Our target is a bacterial protein, a putative NTP pyrophosphohydrolase of the NUDIX family. The site spans a helix and neighbouring strands and loops, a surface rich in glutamate with a small hydrophobic patch.

Here is the target's sequence: MLTGTRIAILTLSMAKQSAGILLYRRKDEQLEVFLAHPGGPFWAKKDAGSWSVPKGEYEEGEAPLQAAIREFEEETGYRPSGDFMQLSTIRQKGHKTVHCWAVAGDLDADSIVSNEFEMEWPPHSGKMRSFPEIDRAAWFPVDMAREKINERQAGFIDELIKRIDE

And here is our starting binder, a nanobody: EVQLVESGGGLVQAGGSLRLSCAASGRTFSNIRLGWFRQAPGKERTFVARINWAKGLTYYADSVKGRFTISRDNAKNTVYLQMNSLKPEDTAIYYCAAKVLGPSHDYTTYWGQGTQVTVSS

Computed backbone of the complex, before any changes:
Amino acid sequence: MLTGTRIAILTLSMAKQSAGILLYRRKDEQLEVFLAHPGGPFWAKKDAGSWSVPKGEYEEGEAPLQAAIREFEEETGYRPSGDFMQLSTIRQKGHKTVHCWAVAGDLDADSIVSNEFEMEWPPHSGKMRSFPEIDRAAWFPVDMAREKINERQAGFIDELIKRIDE
Amino acid sequence: EVQLVESGGGLVQAGGSLRLSCAASGRTFSNIRLGWFRQAPGKERTFVARINWAKGLTYYADSVKGRFTISRDNAKNTVYLQMNSLKPEDTAIYYCAAKVLGPSHDYTTYWGQGTQVTVSS
């Protein structure tokens, strides 16, 4: 029964699917991964467990890998290319499913230009403020990345380590 | 909270051109990703084109690349889809969509009502 609620309700009532990229490199013989930190006043002072792979919801009819590449480029300005390794799908809170691919690459984490969002801040002030979607990004050695990344995404790093030399 | 109004659809001969418009209202548009989708009879709605405002990046489905061009007029808060070299398989309802990033870092998708494009042989 979806008569009369064809578009907006269907989008909101279905399980959300996201696709993302775990960009990795070897620097000074260390395996590193690229992670992003969420912006805004609720996240500003949080660090461990708060970082994530760049990801986003994919469009209806869009191939998930194309969505992952597009979202990474939209968030970072860098378009990943090469041999993509599909990692195991994970589930996050709110029935969100995250598909992820690992690929080799190198970008300047300090050159990221983030999308922005608006919200009322301070609360009840009537003042609308803009904040970046990503307030910082960094390369982490994989041991550190496990501590930084959202706990539900840590398996992406473990799978990369297991499979990268296969 | 974001309202989208499409216009510019109609009947056109194969090989012809149309320009679709989508006027957006309700929010400042620095944080909105805008795009076009289409739904052919009996098929699922599929991606056509998308523009990322902040970075000037555009993306197209393979089936329209080289024929369609997405653009934006900041002063009018309007996104356009210029459709050239139209084919009968381009016949569909074309929907404008806006993805708005919220404080919880989730995107909400708002859809227009759609505009019919019919390409005759």
């Amino acid at each position: 029964m979806l008569t009369g609620t064809r578009i907006a309700i269907l989008t909101l009532s279905m399980a959300k699917q996201s696709a993302g990229i775990l960009l990795y490199r070897r620097k000074d013989e260390q395996l590193e991964v690229f992670l992003a930190h969420p912006g805004g006043p609720f996240w500003a002072k949080k660090d461990a467990g708060s970082w994530s792979v760049p990801k986003g919801e994919y469009e209806e009819g869009e191939a998930p890998l194309q969505a992952a590449i597009r979202e990474f480029e939209e968030e970072t300005g860098y378009r990943p290319s090469g041999d993509f390794m599909q990692l195991s799908t994970i589930r996050q809170k709110g029935h969100k499913t995250v598909h992820c691919w690992a690929v080799a690459g190198d970008l300047d984490a300090d050159s990221i230009v983030s999308n922005e969002f608006e919200m009322e801040w301070p609360p009840h002030s009537g003042k609308m403020r803009s904040f970046p979607e990503i307030d910082r990004a960094a390369w982490f050695p994989v041991d550190m990345a496990r501590e930084k990344i959202n706990e539900r995404q840590a398996g992406f790093i473990d799978e990369l380590i297991k499979r990268i030399d296969e | 909270e974001v309202q989208l109004v499409e216009s510019g659809g109609g009947l056109v001969q194969a090989g012809g051109s149309l320009r679709l418009s989508c006027a957006a209202s309700g929010r400042t548009f620095s944080n909105i990703r805008l795009g076009w989708f289409r739904q052919a009879p009996g098929k699922e709605r599929t991606f056509v084109a998308r523009i990322n405002w902040a970075k000037g990046l555009t993306y197209y489905a393979d089936s329209v690349k080289g024929r369609f061009t997405i653009s934006r007029d900041n002063a009018k808060n309007t996104v356009y889809l210029q459709m050239n070299s139209l084919k009968p398989e381009d016949t569909a309802i074309y929907y404008c969509a806006a993805k708005v990033l919220g404080p919880s870092h989730d995107y909400t998708t708002y859809w227009g009502q759609g505009t019919q494009v019919t390409v005759s042989s």

Numbering runs sequentially along each chain, without an antibody scheme. All the structures and effects we discuss are model predictions, untested by experiment. Replacements are always in the binder, and the partners they touch belong to the target.

We begin with Lys55Gln/Leu101Ile. Lys55, in CDR2, hydrogen-bonds to the target's backbone at Glu74 and Val113, while Leu101, in CDR3, rests against Phe117 and Glu133. This variant is expected to enhance affinity greatly, and it becomes the working design. Both new residues keep those interactions, but the binder shifts, its Ser30 reaching Glu118 and its Arg33 pairing with Glu133. That repositioning may be the benefit, though we cannot credit either replacement alone.

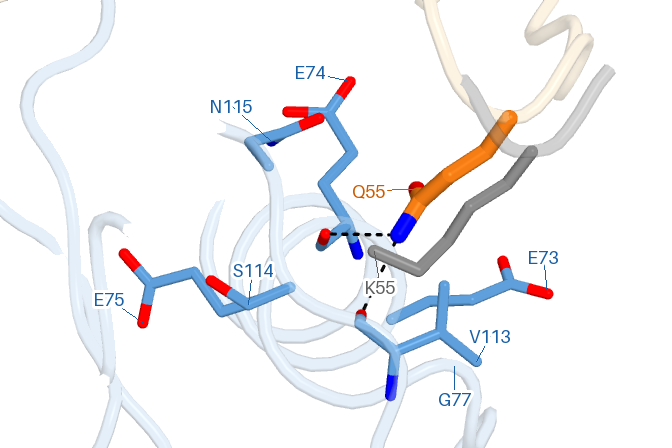
Lys55Gln near target Glu74 and Val113, with the old side chain gray, the new one orange and target residues blue. Here and below, any dashes link polar atoms that lie close in one sampled model; the text counts only contacts that most of the models share.

Next comes Ser30Tyr/Asn52Arg. Ser30, in CDR1, hydrogen-bonds to Glu118, and Asn52, in CDR2, touches Glu74 and bonds to Asn115. The modelled interaction gets much weaker. No reliable binding arrangement emerges, so we can only suspect that the larger side chains do not fit.

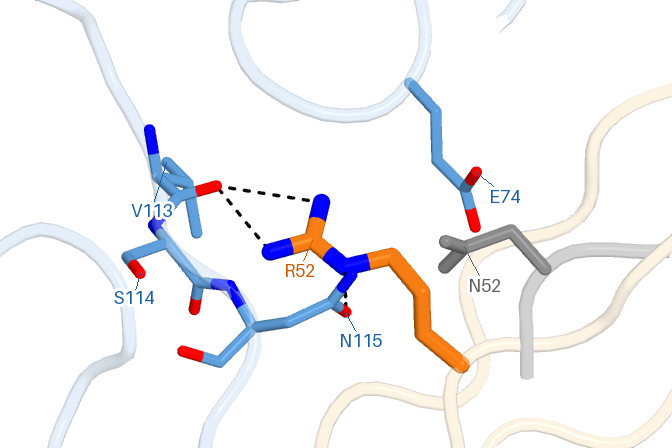
Asn52Arg beside target Glu74 and Asn115.

In Thr28His/Tyr107Lys, the CDR1 threonine only grazes Glu118, while the CDR3 tyrosine lies against Glu57 and bonds through its backbone to Lys16. Predicted affinity falls sharply. His28 stays peripheral, and Lys107 merely brushes Gly56 and Glu57, so losing the tyrosine's contacts is a plausible cause.

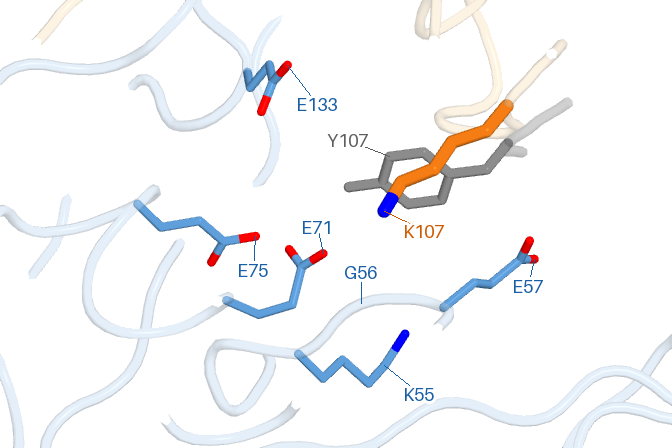
Tyr107Lys near target Gly56 and Glu57.

Now consider Arg33His/Thr109Lys. Arg33, in CDR1, touches Asn115 and forms a salt bridge with Glu133; Thr109, in CDR3, hydrogen-bonds to Glu59. The pair is expected to reduce affinity greatly. His33 meets Glu74 and bonds to Asn115, and Lys109 pairs with Glu59. Apparently this cannot repay the loss of the Glu133 bridge and of a backbone bond between binder Phe47 and target Gly61.

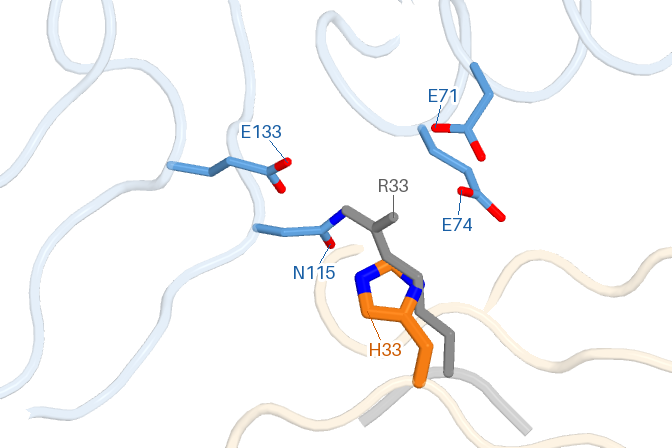
Arg33His among target Glu74, Asn115 and Glu133.

Gln55Arg/Leu57Phe changes CDR2, where Gln55 holds the backbone of Glu74 and Val113 and Leu57 leans on Glu73. The modelled interaction gets weaker. Phe57 touches Glu73 and Gly77, but Arg55 lets go of Glu74, and CDR1 loses hydrogen bonds to Glu116 and Glu118. Perhaps a long, positive side chain at 55 seats the binder less well.

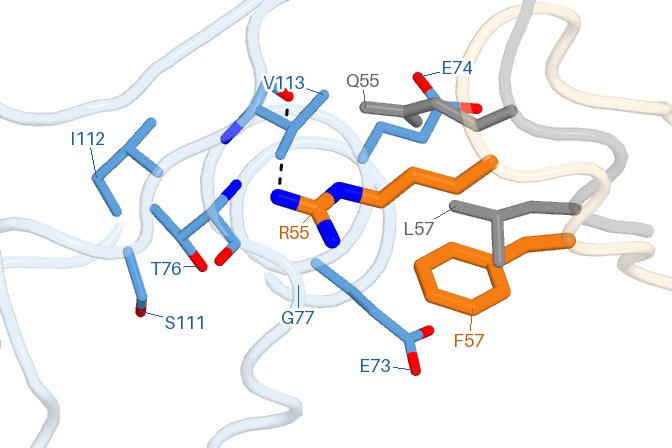
Gln55Arg/Leu57Phe with target Glu73, Glu74, Gly77 and Val113.

With Ala54Gly/Pro103Arg, we replace a CDR2 alanine that skims Asn115 and a CDR3 proline that sits on Met119. Expected affinity drops a long way. Gly54 gains a backbone bond to Asn115 and Arg103 still reaches Met119, but binder Asn31 loses its bond to Glu116. Both replacements could loosen their loops, making them costlier to hold in place.

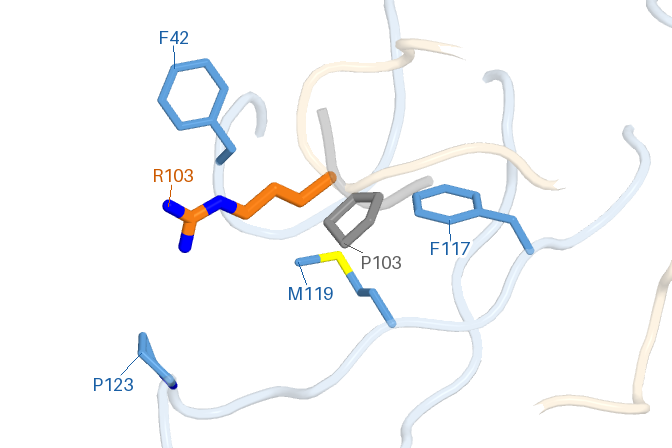
Pro103Arg near target Phe117 and Met119.

Arg50Lys/Tyr59Leu alters the CDR2 residues facing the helix. Arg50 bridges to Glu71 and Glu74, close to the target's Arg70, while Tyr59 covers Arg70 and Glu74 and hydrogen-bonds to Glu73. Here the modelled interaction is far weaker. The binder shifts, Lys50 pairs only with Glu74, and Leu59 touches Glu73 and Glu74 without a hydrogen bond, which suggests a poorer grip on the helix.

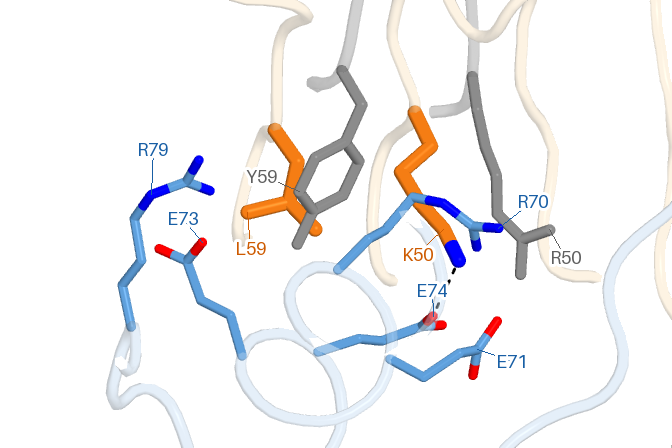
Arg50Lys/Tyr59Leu with target Arg70, Glu71, Glu73 and Glu74.

Tyr59His/Tyr107Arg replaces both the tyrosine on the helix and the one against target Glu57. A large loss of affinity is predicted. Yet His59 keeps the tyrosine's contacts, and Arg107 gains salt bridges to Glu71, Glu75 and Glu133. The binder moves and loses bonds to the backbone of Gly61 and Glu116, so the new charge pairs may come at the expense of overall fit.

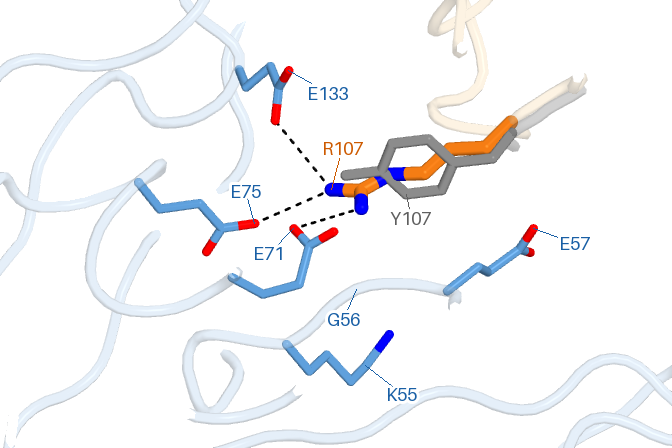
Tyr107Arg among target Glu57, Glu71, Glu75 and Glu133.

Take Arg50Gln/Leu57Phe. Arg50, remember, pairs with Glu71 and Glu74 beside Arg70, and Leu57 touches Glu73. The modelled interaction gets stronger, and both replacements enter the working design. Gln50 hydrogen-bonds to Glu74, Phe57 stays on Glu73, and binder Tyr107 gains bonds to Glu57 and Glu71. A neutral amide plausibly keeps a polar contact while escaping repulsion from Arg70. Phe57 also appeared in a variant predicted to be weaker, so its own contribution is unclear.

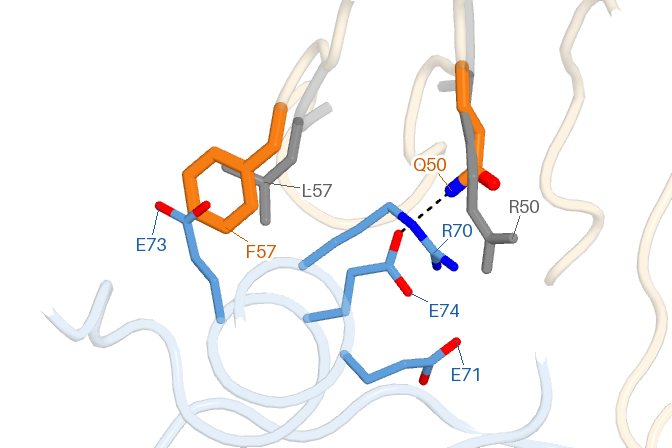
Arg50Gln/Leu57Phe facing target Arg70, Glu71, Glu73 and Glu74.

Back in CDR3 we have Ile101Trp/Thr109Val. Ile101 contacts Phe117 and Glu133, and Thr109 bonds to Glu59. This variant is expected to reduce affinity greatly. The new residues keep the same neighbours, but valine has no hydroxyl for that bond, and binder Arg33 trades Glu133 for Glu71. The missing hydroxyl, the tryptophan's bulk or both could be responsible.

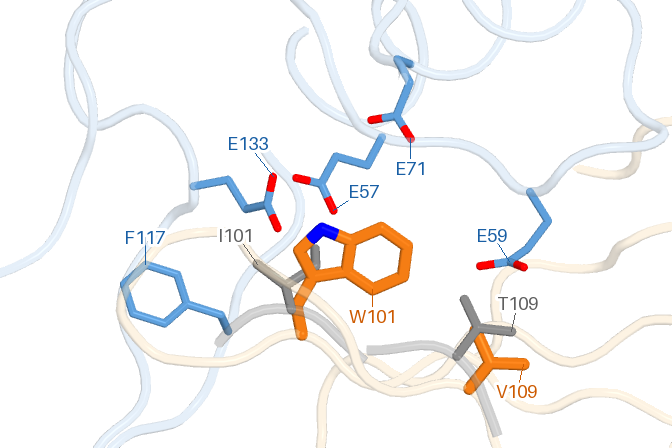
Ile101Trp/Thr109Val with target Glu59, Phe117 and Glu133.

Ser30Arg/Gly102Arg replaces the serine bonded to Glu118 and a CDR3 glycine that hardly reaches Phe117. Predicted affinity is essentially unchanged, and the working design stays. Arg30 only skims Glu116 and Ser130, and Arg102 skims Phe117, so these charges probably sit too loosely to help.

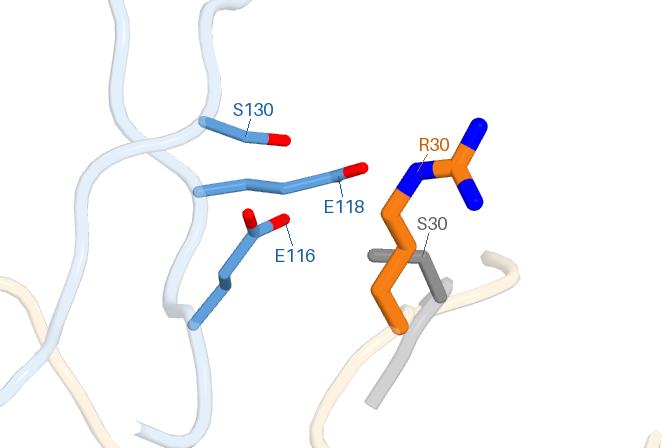
Ser30Arg near target Glu116, Glu118 and Ser130.

Next is Lys99Arg/Ile101Met. Lys99, in CDR3, bonds to the backbone of Glu57 and pairs with Glu71 near Arg70; Ile101 lies on Phe117 and Glu133. The pair is expected to enhance affinity, and we carry both forward. Their partners are unchanged, while binder Arg27 and Phe29 now meet Met128 and Glu118, respectively. Arginine's broad charged tip and methionine's flexibility may fit better, but the local contacts do not settle it.

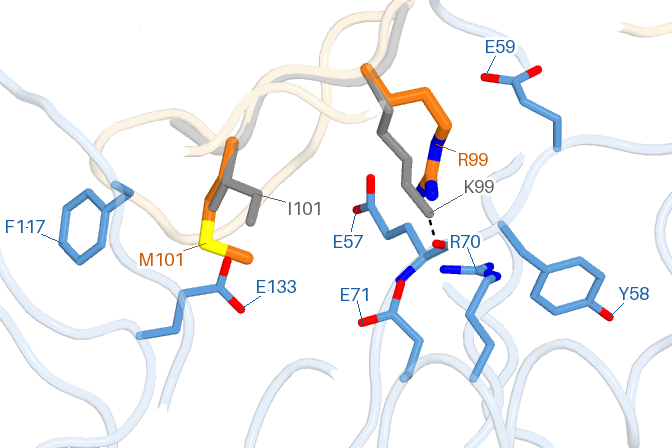
Lys99Arg/Ile101Met with target Glu57, Glu71, Phe117 and Glu133.

Phe29Pro/Tyr107Ile removes the CDR1 ring on Glu118 and the tyrosine that rests on Glu57, with backbone bonds to it and Lys16. The modelled interaction holds about steady, and neither replacement is kept. Pro29 still touches Glu118, and Ile107 retains the packing and bond to Glu57, suggesting that neither aromatic ring is essential.

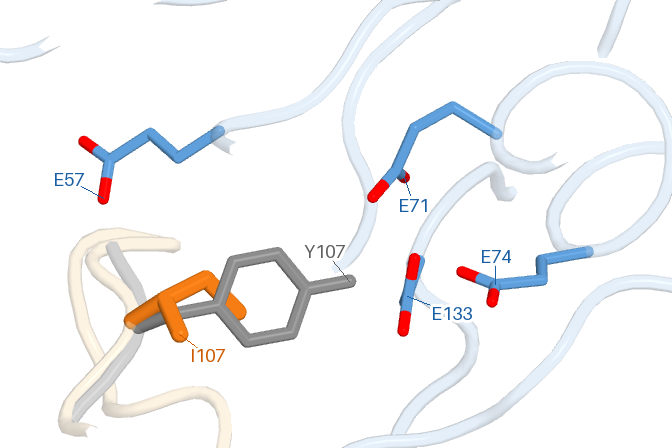
Tyr107Ile near target Glu57 and Glu71.

In Tyr59Trp/Tyr107Trp, the first tyrosine lies across Arg70, Glu73 and Arg79, bonding to Glu73, and the second lies on Glu57. Expected affinity goes down. Trp59 additionally reaches Ile69 but lacks the Glu73 bond, and Trp107 loses the backbone bond to Glu57. Extra surface seems a poor exchange here.

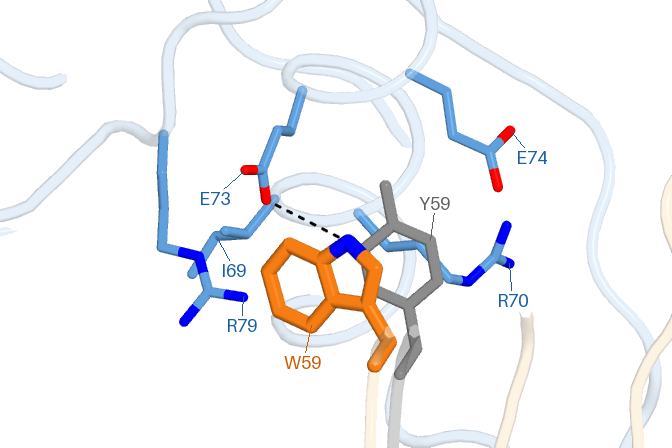
Tyr59Trp against target Ile69, Arg70, Glu73 and Arg79.

Then comes Arg27Tyr/Gly102Ala. Arg27, in CDR1, rests on Met128, and Gly102 grazes Phe117. The modelled interaction gets weaker. Tyr27 only brushes Glu118, Ala102 has no lasting partner, and binder His105 leaves Trp43, so both loops may be slightly displaced.

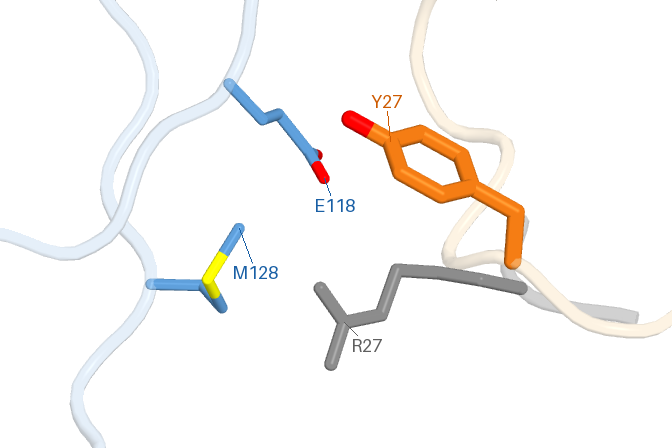
Arg27Tyr near target Glu118 and Met128.

Arg99Lys/Met101Leu restores the starting residues where arginine holds Glu57 and Glu71 and methionine meets Phe117 and Glu133. This is expected to reduce affinity. Those partners persist, but CDR1 loses contacts with Met128, Glu118 and Glu116, suggesting again that this CDR3 pair influences how the rest of the binder sits.

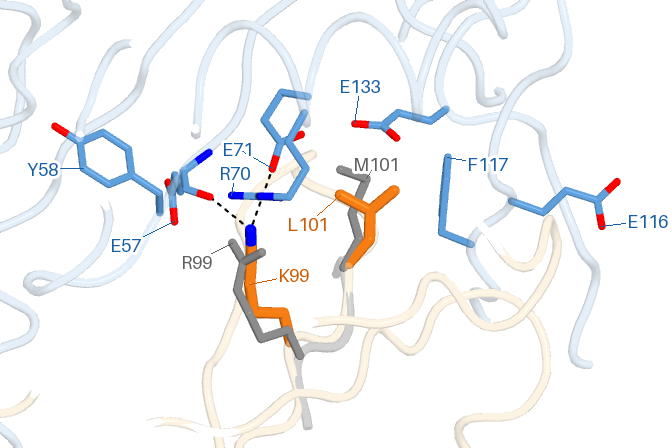
Arg99Lys/Met101Leu among target Glu57, Glu71, Phe117 and Glu133.

The best design overall therefore carries Arg50Gln/Lys55Gln/Leu57Phe/Lys99Arg/Leu101Met. Its interface is modelled with confidence, and its predicted interaction is far stronger than the starting nanobody's.

Its sequence is: EVQLVESGGGLVQAGGSLRLSCAASGRTFSNIRLGWFRQAPGKERTFVAQINWAQGFTYYADSVKGRFTISRDNAKNTVYLQMNSLKPEDTAIYYCAARVMGPSHDYTTYWGQGTQVTVSS

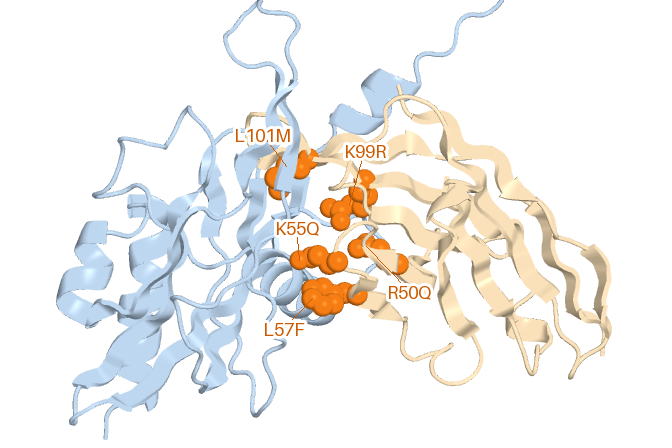
The whole final complex, with the target pale blue, the binder pale orange and side chains that differ from the start as orange spheres.

So what does this target want? Since replacements came in pairs, preferences at single positions remain inferences. Along the helix, the predictions favor neutral glutamines at binder positions 50 and 55 bonding to target Glu74, with Phe57 and a hydrogen-bonding Tyr59 on Glu73. In CDR3 they favor Arg99 reaching Glu57 and Glu71, together with a flexible, hydrophobic Met101 on Phe117. Position 107 appears to need an uncharged side chain of moderate bulk, tyrosine or isoleucine, against Glu57.

The predictions also favor keeping the binder's Arg33 for its salt bridges, the small polar Asn52 and Thr109 for their hydrogen bonds, and the rigid Pro103 on Met119. Its Asn31, Phe47 and His105 share the interface but were never varied. They argue against tryptophan at 59, 101 or 107, and against positive charge at 52, 55, 103, 107 or 109. Acidic as this surface is, extra positive charge is not expected to help by itself; what the predictions favor is a side chain that fits its place and leaves the neighbouring hydrogen bonds intact.